Shaping a minibinder against a DUF4294 protein

The starting design was a helical minibinder of 68 residues, set against a DUF4294 domain-containing protein from Flavobacteriales. All structures and outcomes here were computed from modelled interfaces rather than measured.

Target: MTTKKTLSVFLLILSFNLYLSQEVVIKDDKVLLDGKQILKSEKINMAQYSFYTMKDDEEILMYRYMDNETPKYQDDDYYVLNFITEKIKIESTDFTKILNFMNSRKGMEKLIKWLLKERVITNEGELNPERVQIFKDKYDENITERTLR

Starting design: QSEEGLSLKERRALRRRKRAAEMETPRDRLLYSNESPLSDEEVFVRMARNYMRENGLSPAELLAIIQQ

Backbone model:
Amino acid sequence: MTTKKTLSVFLLILSFNLYLSQEVVIKDDKVLLDGKQILKSEKINMAQYSFYTMKDDEEILMYRYMDNETPKYQDDDYYVLNFITEKIKIESTDFTKILNFMNSRKGMEKLIKWLLKERVITNEGELNPERVQIFKDKYDENITERTLR
Amino acid sequence: QSEEGLSLKERRALRRRKRAAEMETPRDRLLYSNESPLSDEEVFVRMARNYMRENGLSPAELLAIIQQ
């Protein structure tokens, strides 16, 4: 360390990186936040992932890819995020939040990172009920209300 | 049915079936179940099309990305 200015810049860079750096890795059915497991994951099939608490294996979140049953819009598929313990679901066509068509596990890492950023999931792997409702208000496209059955 | 003697995967599936049985509509039962109306291949094809549309890619450009 050569000067006070050099140390100050280093601390600012370090602080900025700590603020923005939340590394989410899904491996061996474990959701790791900066190396610490916060949730368990399960790939049920190509279209569906579920996430479970560490304490009691409670299912709190399900991701599900859905066919849009509108005959004219076969390319208008969507996904559902079902916050099971909160009994809240959201529907979205914005696949930029979760899509990695080469590797669905990497898409799920994007999903969890998004939910952490929105504070829907805490750093301890719990749902925040107030943030889940805000998340629904912000992102839910309410697609199934438009689908006539 | 009791969870005794069930593997972790079996216990989770049982809980999902119980939850699905409480739903009133076929759509809600599907959303809470392990069943998919689409095969894995169909899901993959749809995801690839969505990816191309979201990123403005042609099929040829997508193939170039896959082959990296």

The binder's first helix presented arginines to the target's acidic E42, D57 and E59. Its second helix and the following loop lay across the target's strands, around R64. Its third helix ran past target M46 and Y65 toward F95, L99 and F101, where the fourth helix also touched. Each mutant was made from the template, the best design so far, and its replacements were discarded unless it became the new template.

The first mutant combined R12Y, D40L and N50F. R12 had formed salt bridges with target E42 and D57, while D40 had hydrogen-bonded to the target's M46 backbone and N50 to its Y65. With these replacements, binding was predicted to be poorer. All three new side chains packed against the target, but those polar bonds were gone, a loss the packing may not have repaid.

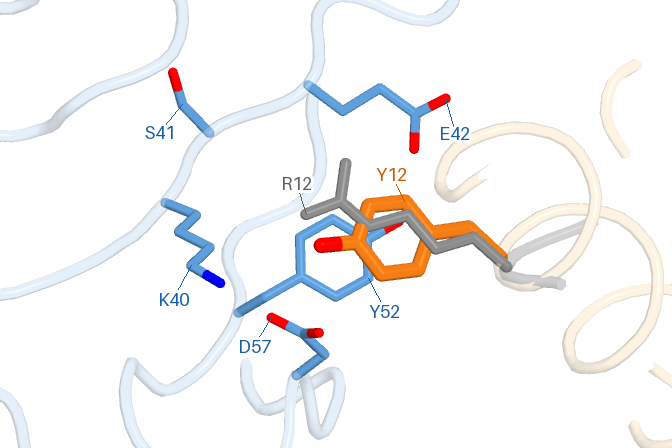
R12Y near target E42, Y52 and D57, with the old side chain gray, the new one orange and target residues blue. These views use one predicted model apiece and draw its polar contacts as dashes; the text goes by what most predictions agree on, which may be fewer bonds.

Next came K18Q, N50I and N55H. Only N50 had steady contacts, with target Y65 and F95. This mutant's modelled grip was tighter than before, and it became the template. I50 gave up the hydrogen bond and lay against target F95 and L99, while Q18 and H55 made no lasting contact. Isoleucine plausibly suited this greasy patch, though it was not tested alone, and phenylalanine had reached the same residues in the previous mutant.

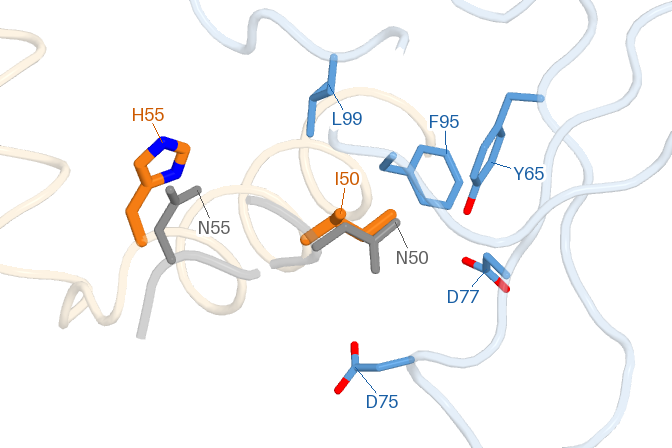
N50I and N55H with target Y65, F95 and L99.

R46N replaced an arginine that rested on target Y65 and paired with target D67. In a word, the prediction was neutral. N46 hydrogen-bonded to that tyrosine, and binder R49 gained a salt bridge to target D75, perhaps offsetting the lost pair.

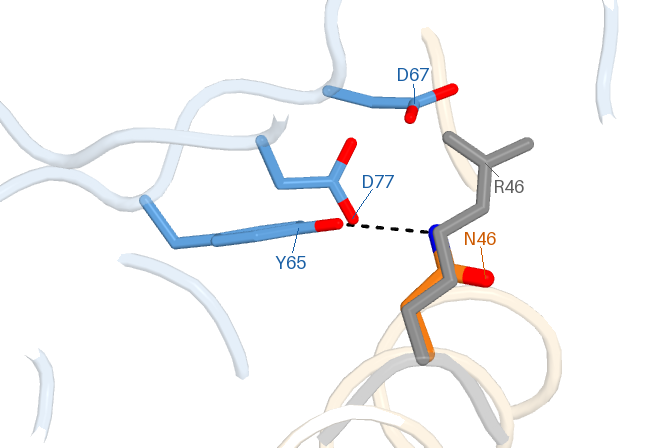
R46N with target Y65, D67 and D77.

R46F and R53M removed the template's salt-bridge partners for target D67 and D75, respectively. Set against the template, predicted affinity came out behind. F46 reached target Y65, F95 and L99, but M53 had no stable partner. Since R46 had proved replaceable, the cost may have come from the bulky ring or from losing both charges together.

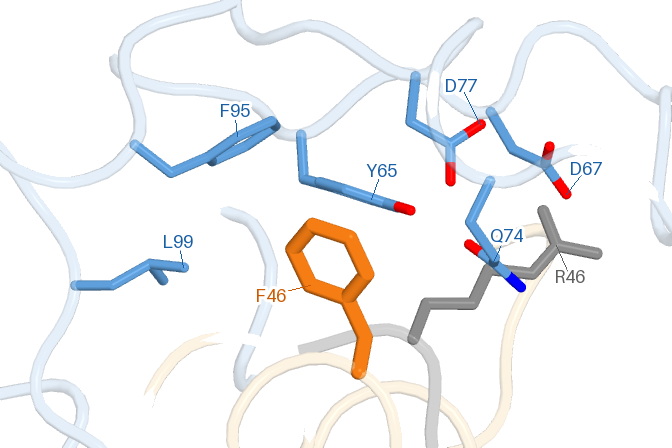
R46F with target Y65, D67, F95 and L99.

L38I altered a loop leucine that leaned on target D67. Binding was expected to be comparable. I38 touched target Y65 instead, suggesting that this spot accepted either branched shape.

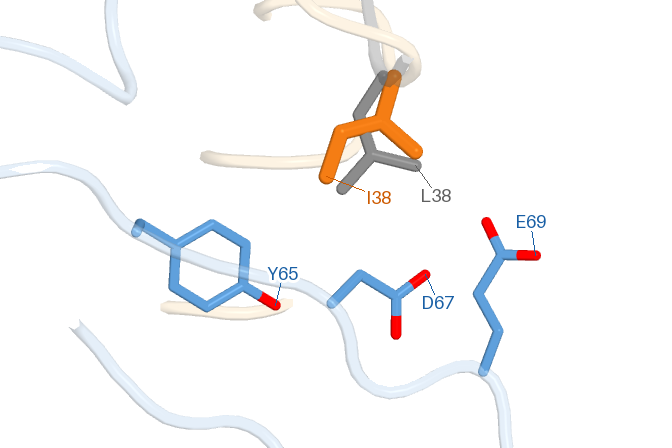
L38I with target Y65, D67 and E69.

N34M and D40M changed a loop residue lying against target I44 and the aspartate bonded to target M46. The computed hold was looser than before. M34 found no regular contact, and M40 packed against target M46 without the backbone hydrogen bond. Either loss could have mattered.

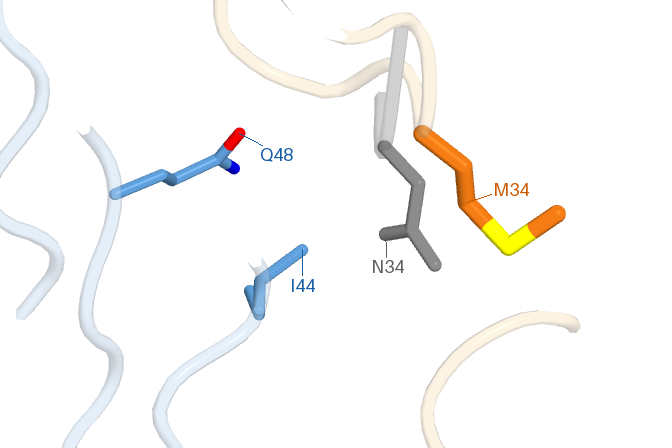
N34M with target I44 and Q48.

R16T was paired with Y32R. R16 had bridged target E42 and E59 and hydrogen-bonded to target Y52, while Y32 had contacted target N82 and I84. The prediction, in short, was far worse. The mutant could not be placed reliably on the target, so there were no contacts to explain the result or divide the blame.

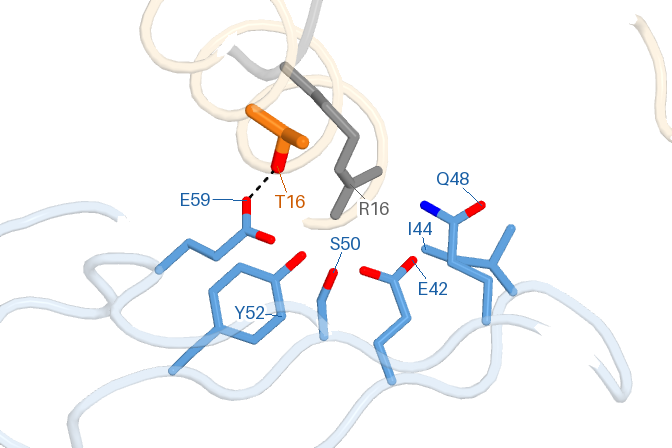
R16T with target E42, Y52 and E59.

L31A and E35K came next. L31 had nestled against target M66, V80 and K89, and E35 had made a backbone hydrogen bond with target R64. Predicted affinity fell behind the template's. K35 kept that bond, whereas A31 only grazed target M62, R64 and M66. Lost leucine packing seemed the likelier cause, although the charge reversal could have contributed.

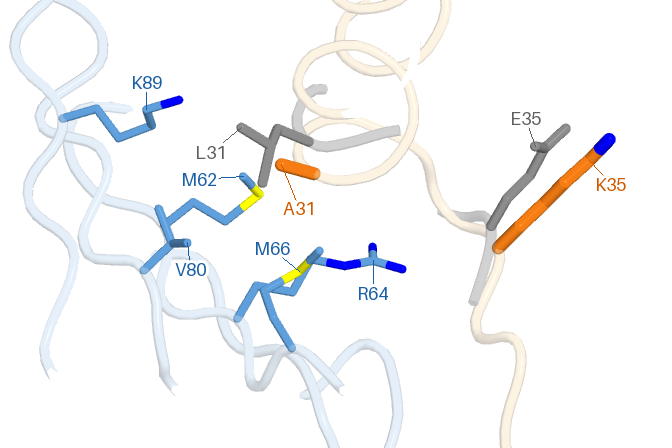
L31A and E35K with target R64, M66, V80 and K89.

R16D, made alone, reversed the charge facing target E42 and E59. Binding was predicted to be poorer. D16 made no lasting contact, and binder R12 shifted from target D57 to E59. The acidic patch probably repelled aspartate where it had attracted the long, positive arginine.

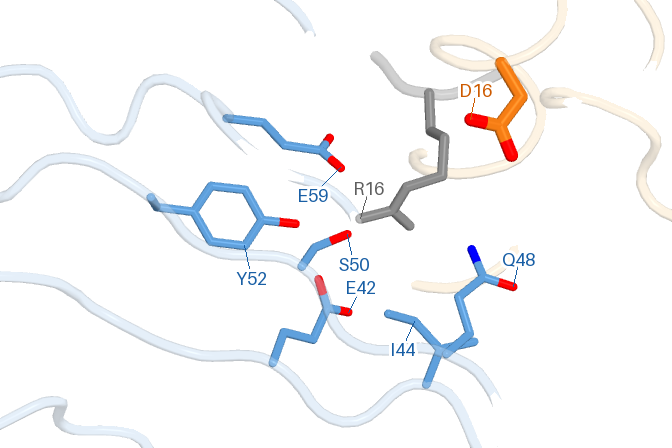
R16D with target E42, Y52 and E59.

Another mutant carried R27Y, S33Y and R46M. The arginines had paired with target E91 and D67, respectively, and S33 had made backbone hydrogen bonds with target Q48 and R64. Its modelled grip was looser than the template's. Y27 hydrogen-bonded to target Y78 and E91, and M46 of the binder retained packing, but both salt bridges vanished and Y33 lost touch. Neighbouring loop contacts shifted too, hinting that tyrosine fitted poorly at position 33.

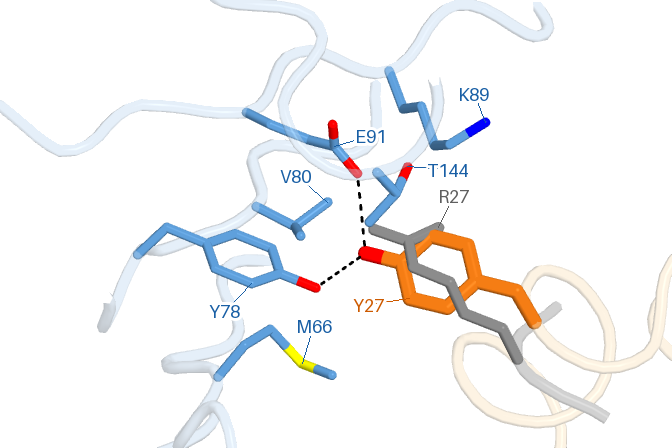
R27Y with target Y78, K89, E91 and T144.

R12K, L30M and E54V were made together. R12 had bridged target E42 and D57, L30 had rested on target R64, and E54 on target F95. The computed verdict, in a word, was worse. M30 and V54 now touched target M66 and T96, respectively, and K12 kept only the packing against target Y52. Lysine preserved the charge without the salt bridges, which may explain part of the decline.

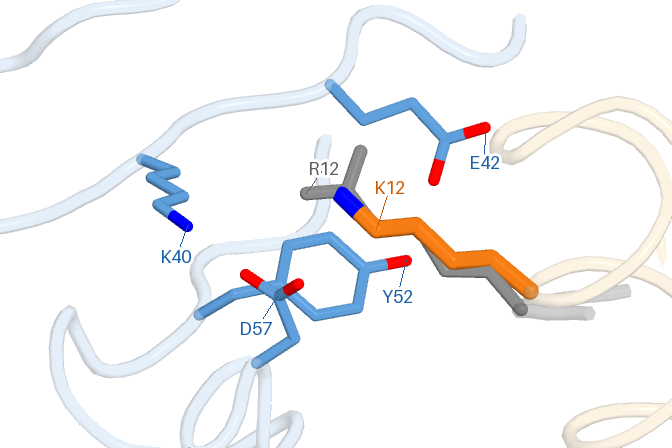
R12K with target K40, E42, Y52 and D57.

R19N and D40V replaced an arginine contacting target E59 and I84 and the aspartate beside target M46. Predicted affinity came out even with the template's. N19 merely brushed target I84, and V40 packed without the hydrogen bond. Neither original residue appeared essential, though a new salt bridge from binder E22 to target K87 may have compensated.

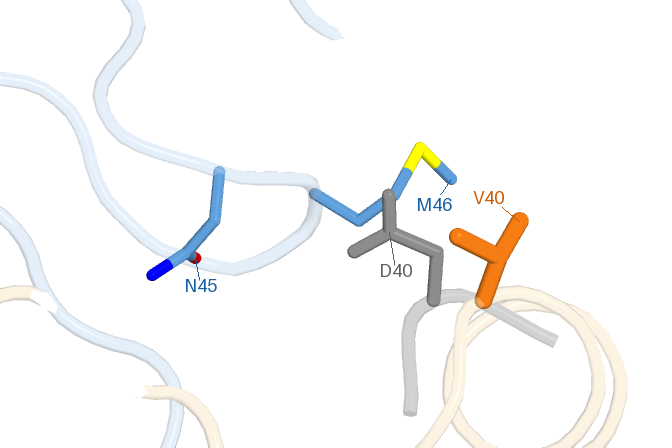
D40V with target N45 and M46.

R46Q and M47R changed neighbours in the third helix. R46 had contacted target Y65 and D67, and M47 had lain against target Y65 and L99. With both replaced, binding was expected to be poorer. Q46 lost the salt bridge, while R47 left the tyrosine and hydrogen-bonded to the target's F101 backbone. Given the tolerance for R46N, placing a charge in methionine's hydrophobic site was the more plausible problem.

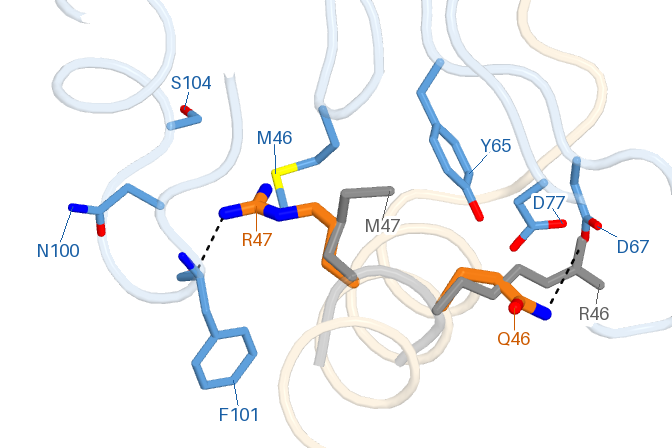
M47R and R46Q with target Y65, D67 and F101.

R53K exchanged the arginine paired with target D75 for lysine. The modelled grip was no tighter or looser than before. K53 had no consistent contact, so that salt bridge apparently contributed little.

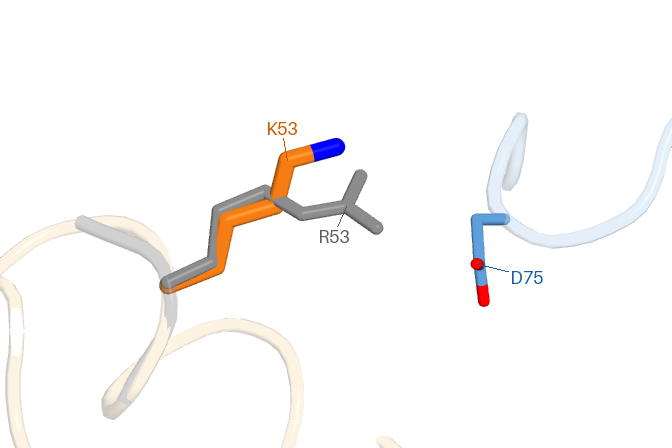
R53K with target D75.

Y51E replaced a ring that lay against target L99 and F101. In a word, the prediction was better, and this mutant became the template. E51 still touched both residues, added target M102, and hydrogen-bonded to the backbone of F101 and M102. Binder F44, M47 and A48 also gained packing against target M102, as several contacts with F101 fell away. A carboxylate can accept hydrogen bonds from backbone amides, which probably explains why an acid suited this otherwise greasy loop.

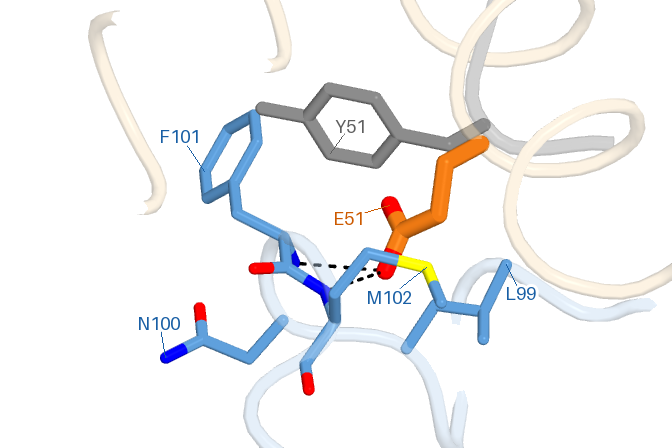
Y51E with target L99, N100, F101 and M102.

N34D and E54I were then introduced. N34 had rested on target I44, while E54 now only skimmed target T96. Predicted affinity came out ahead of the template's, and both replacements were kept. I54 packed against target F95 and T96, whereas D34 made only glancing contact with target I44, N45 and Q48. Added hydrophobic packing was a plausible reason, but neither replacement was tested alone, and the similar E54V had belonged to a mutant that fared worse.

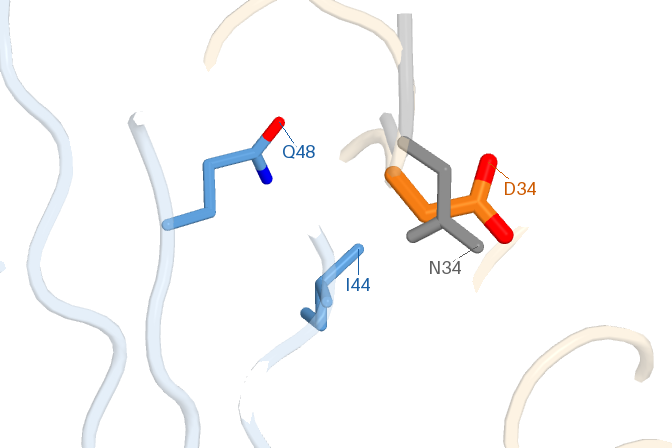
N34D with target I44 and Q48.

That mutant was the best design overall, carrying K18Q, N34D, N50I, Y51E, E54I and N55H. Its interface was modelled with confidence, and its predicted binding was far better than that of the starting design.

Final design: QSEEGLSLKERRALRRRQRAAEMETPRDRLLYSDESPLSDEEVFVRMARIEMRIHGLSPAELLAIIQQ

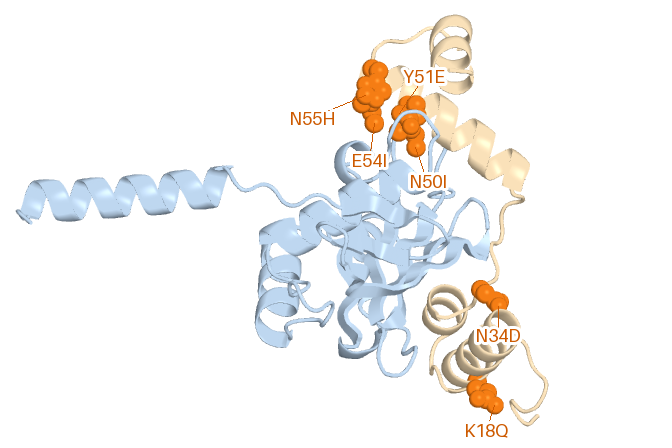
The final complex, with the target pale blue, the binder pale orange and side chains that differ from the start as orange spheres.

For this target, the predictions favor a glutamate at binder position 51 to meet the backbone of target F101 and M102, and an arginine at position 16 facing target E42 and E59. Single replacements support both choices. On the weaker evidence of combined replacements, they favor isoleucines at 50 and 54 around target F95, methionine at 47 against target Y65 and L99, leucine at 31 over the target's strands, and arginine at 12 near target D57. Small polar residues appear to suit binder loop positions 33 and 34, while positions 19, 38, 40, 46 and 53 allow some variation.

The predictions argue against an acid at binder position 16 and, most strongly, against combining R16T with Y32R. More tentatively, they discourage shrinking L31, putting bulky side chains at 33 or 34, or placing a positive charge at 47.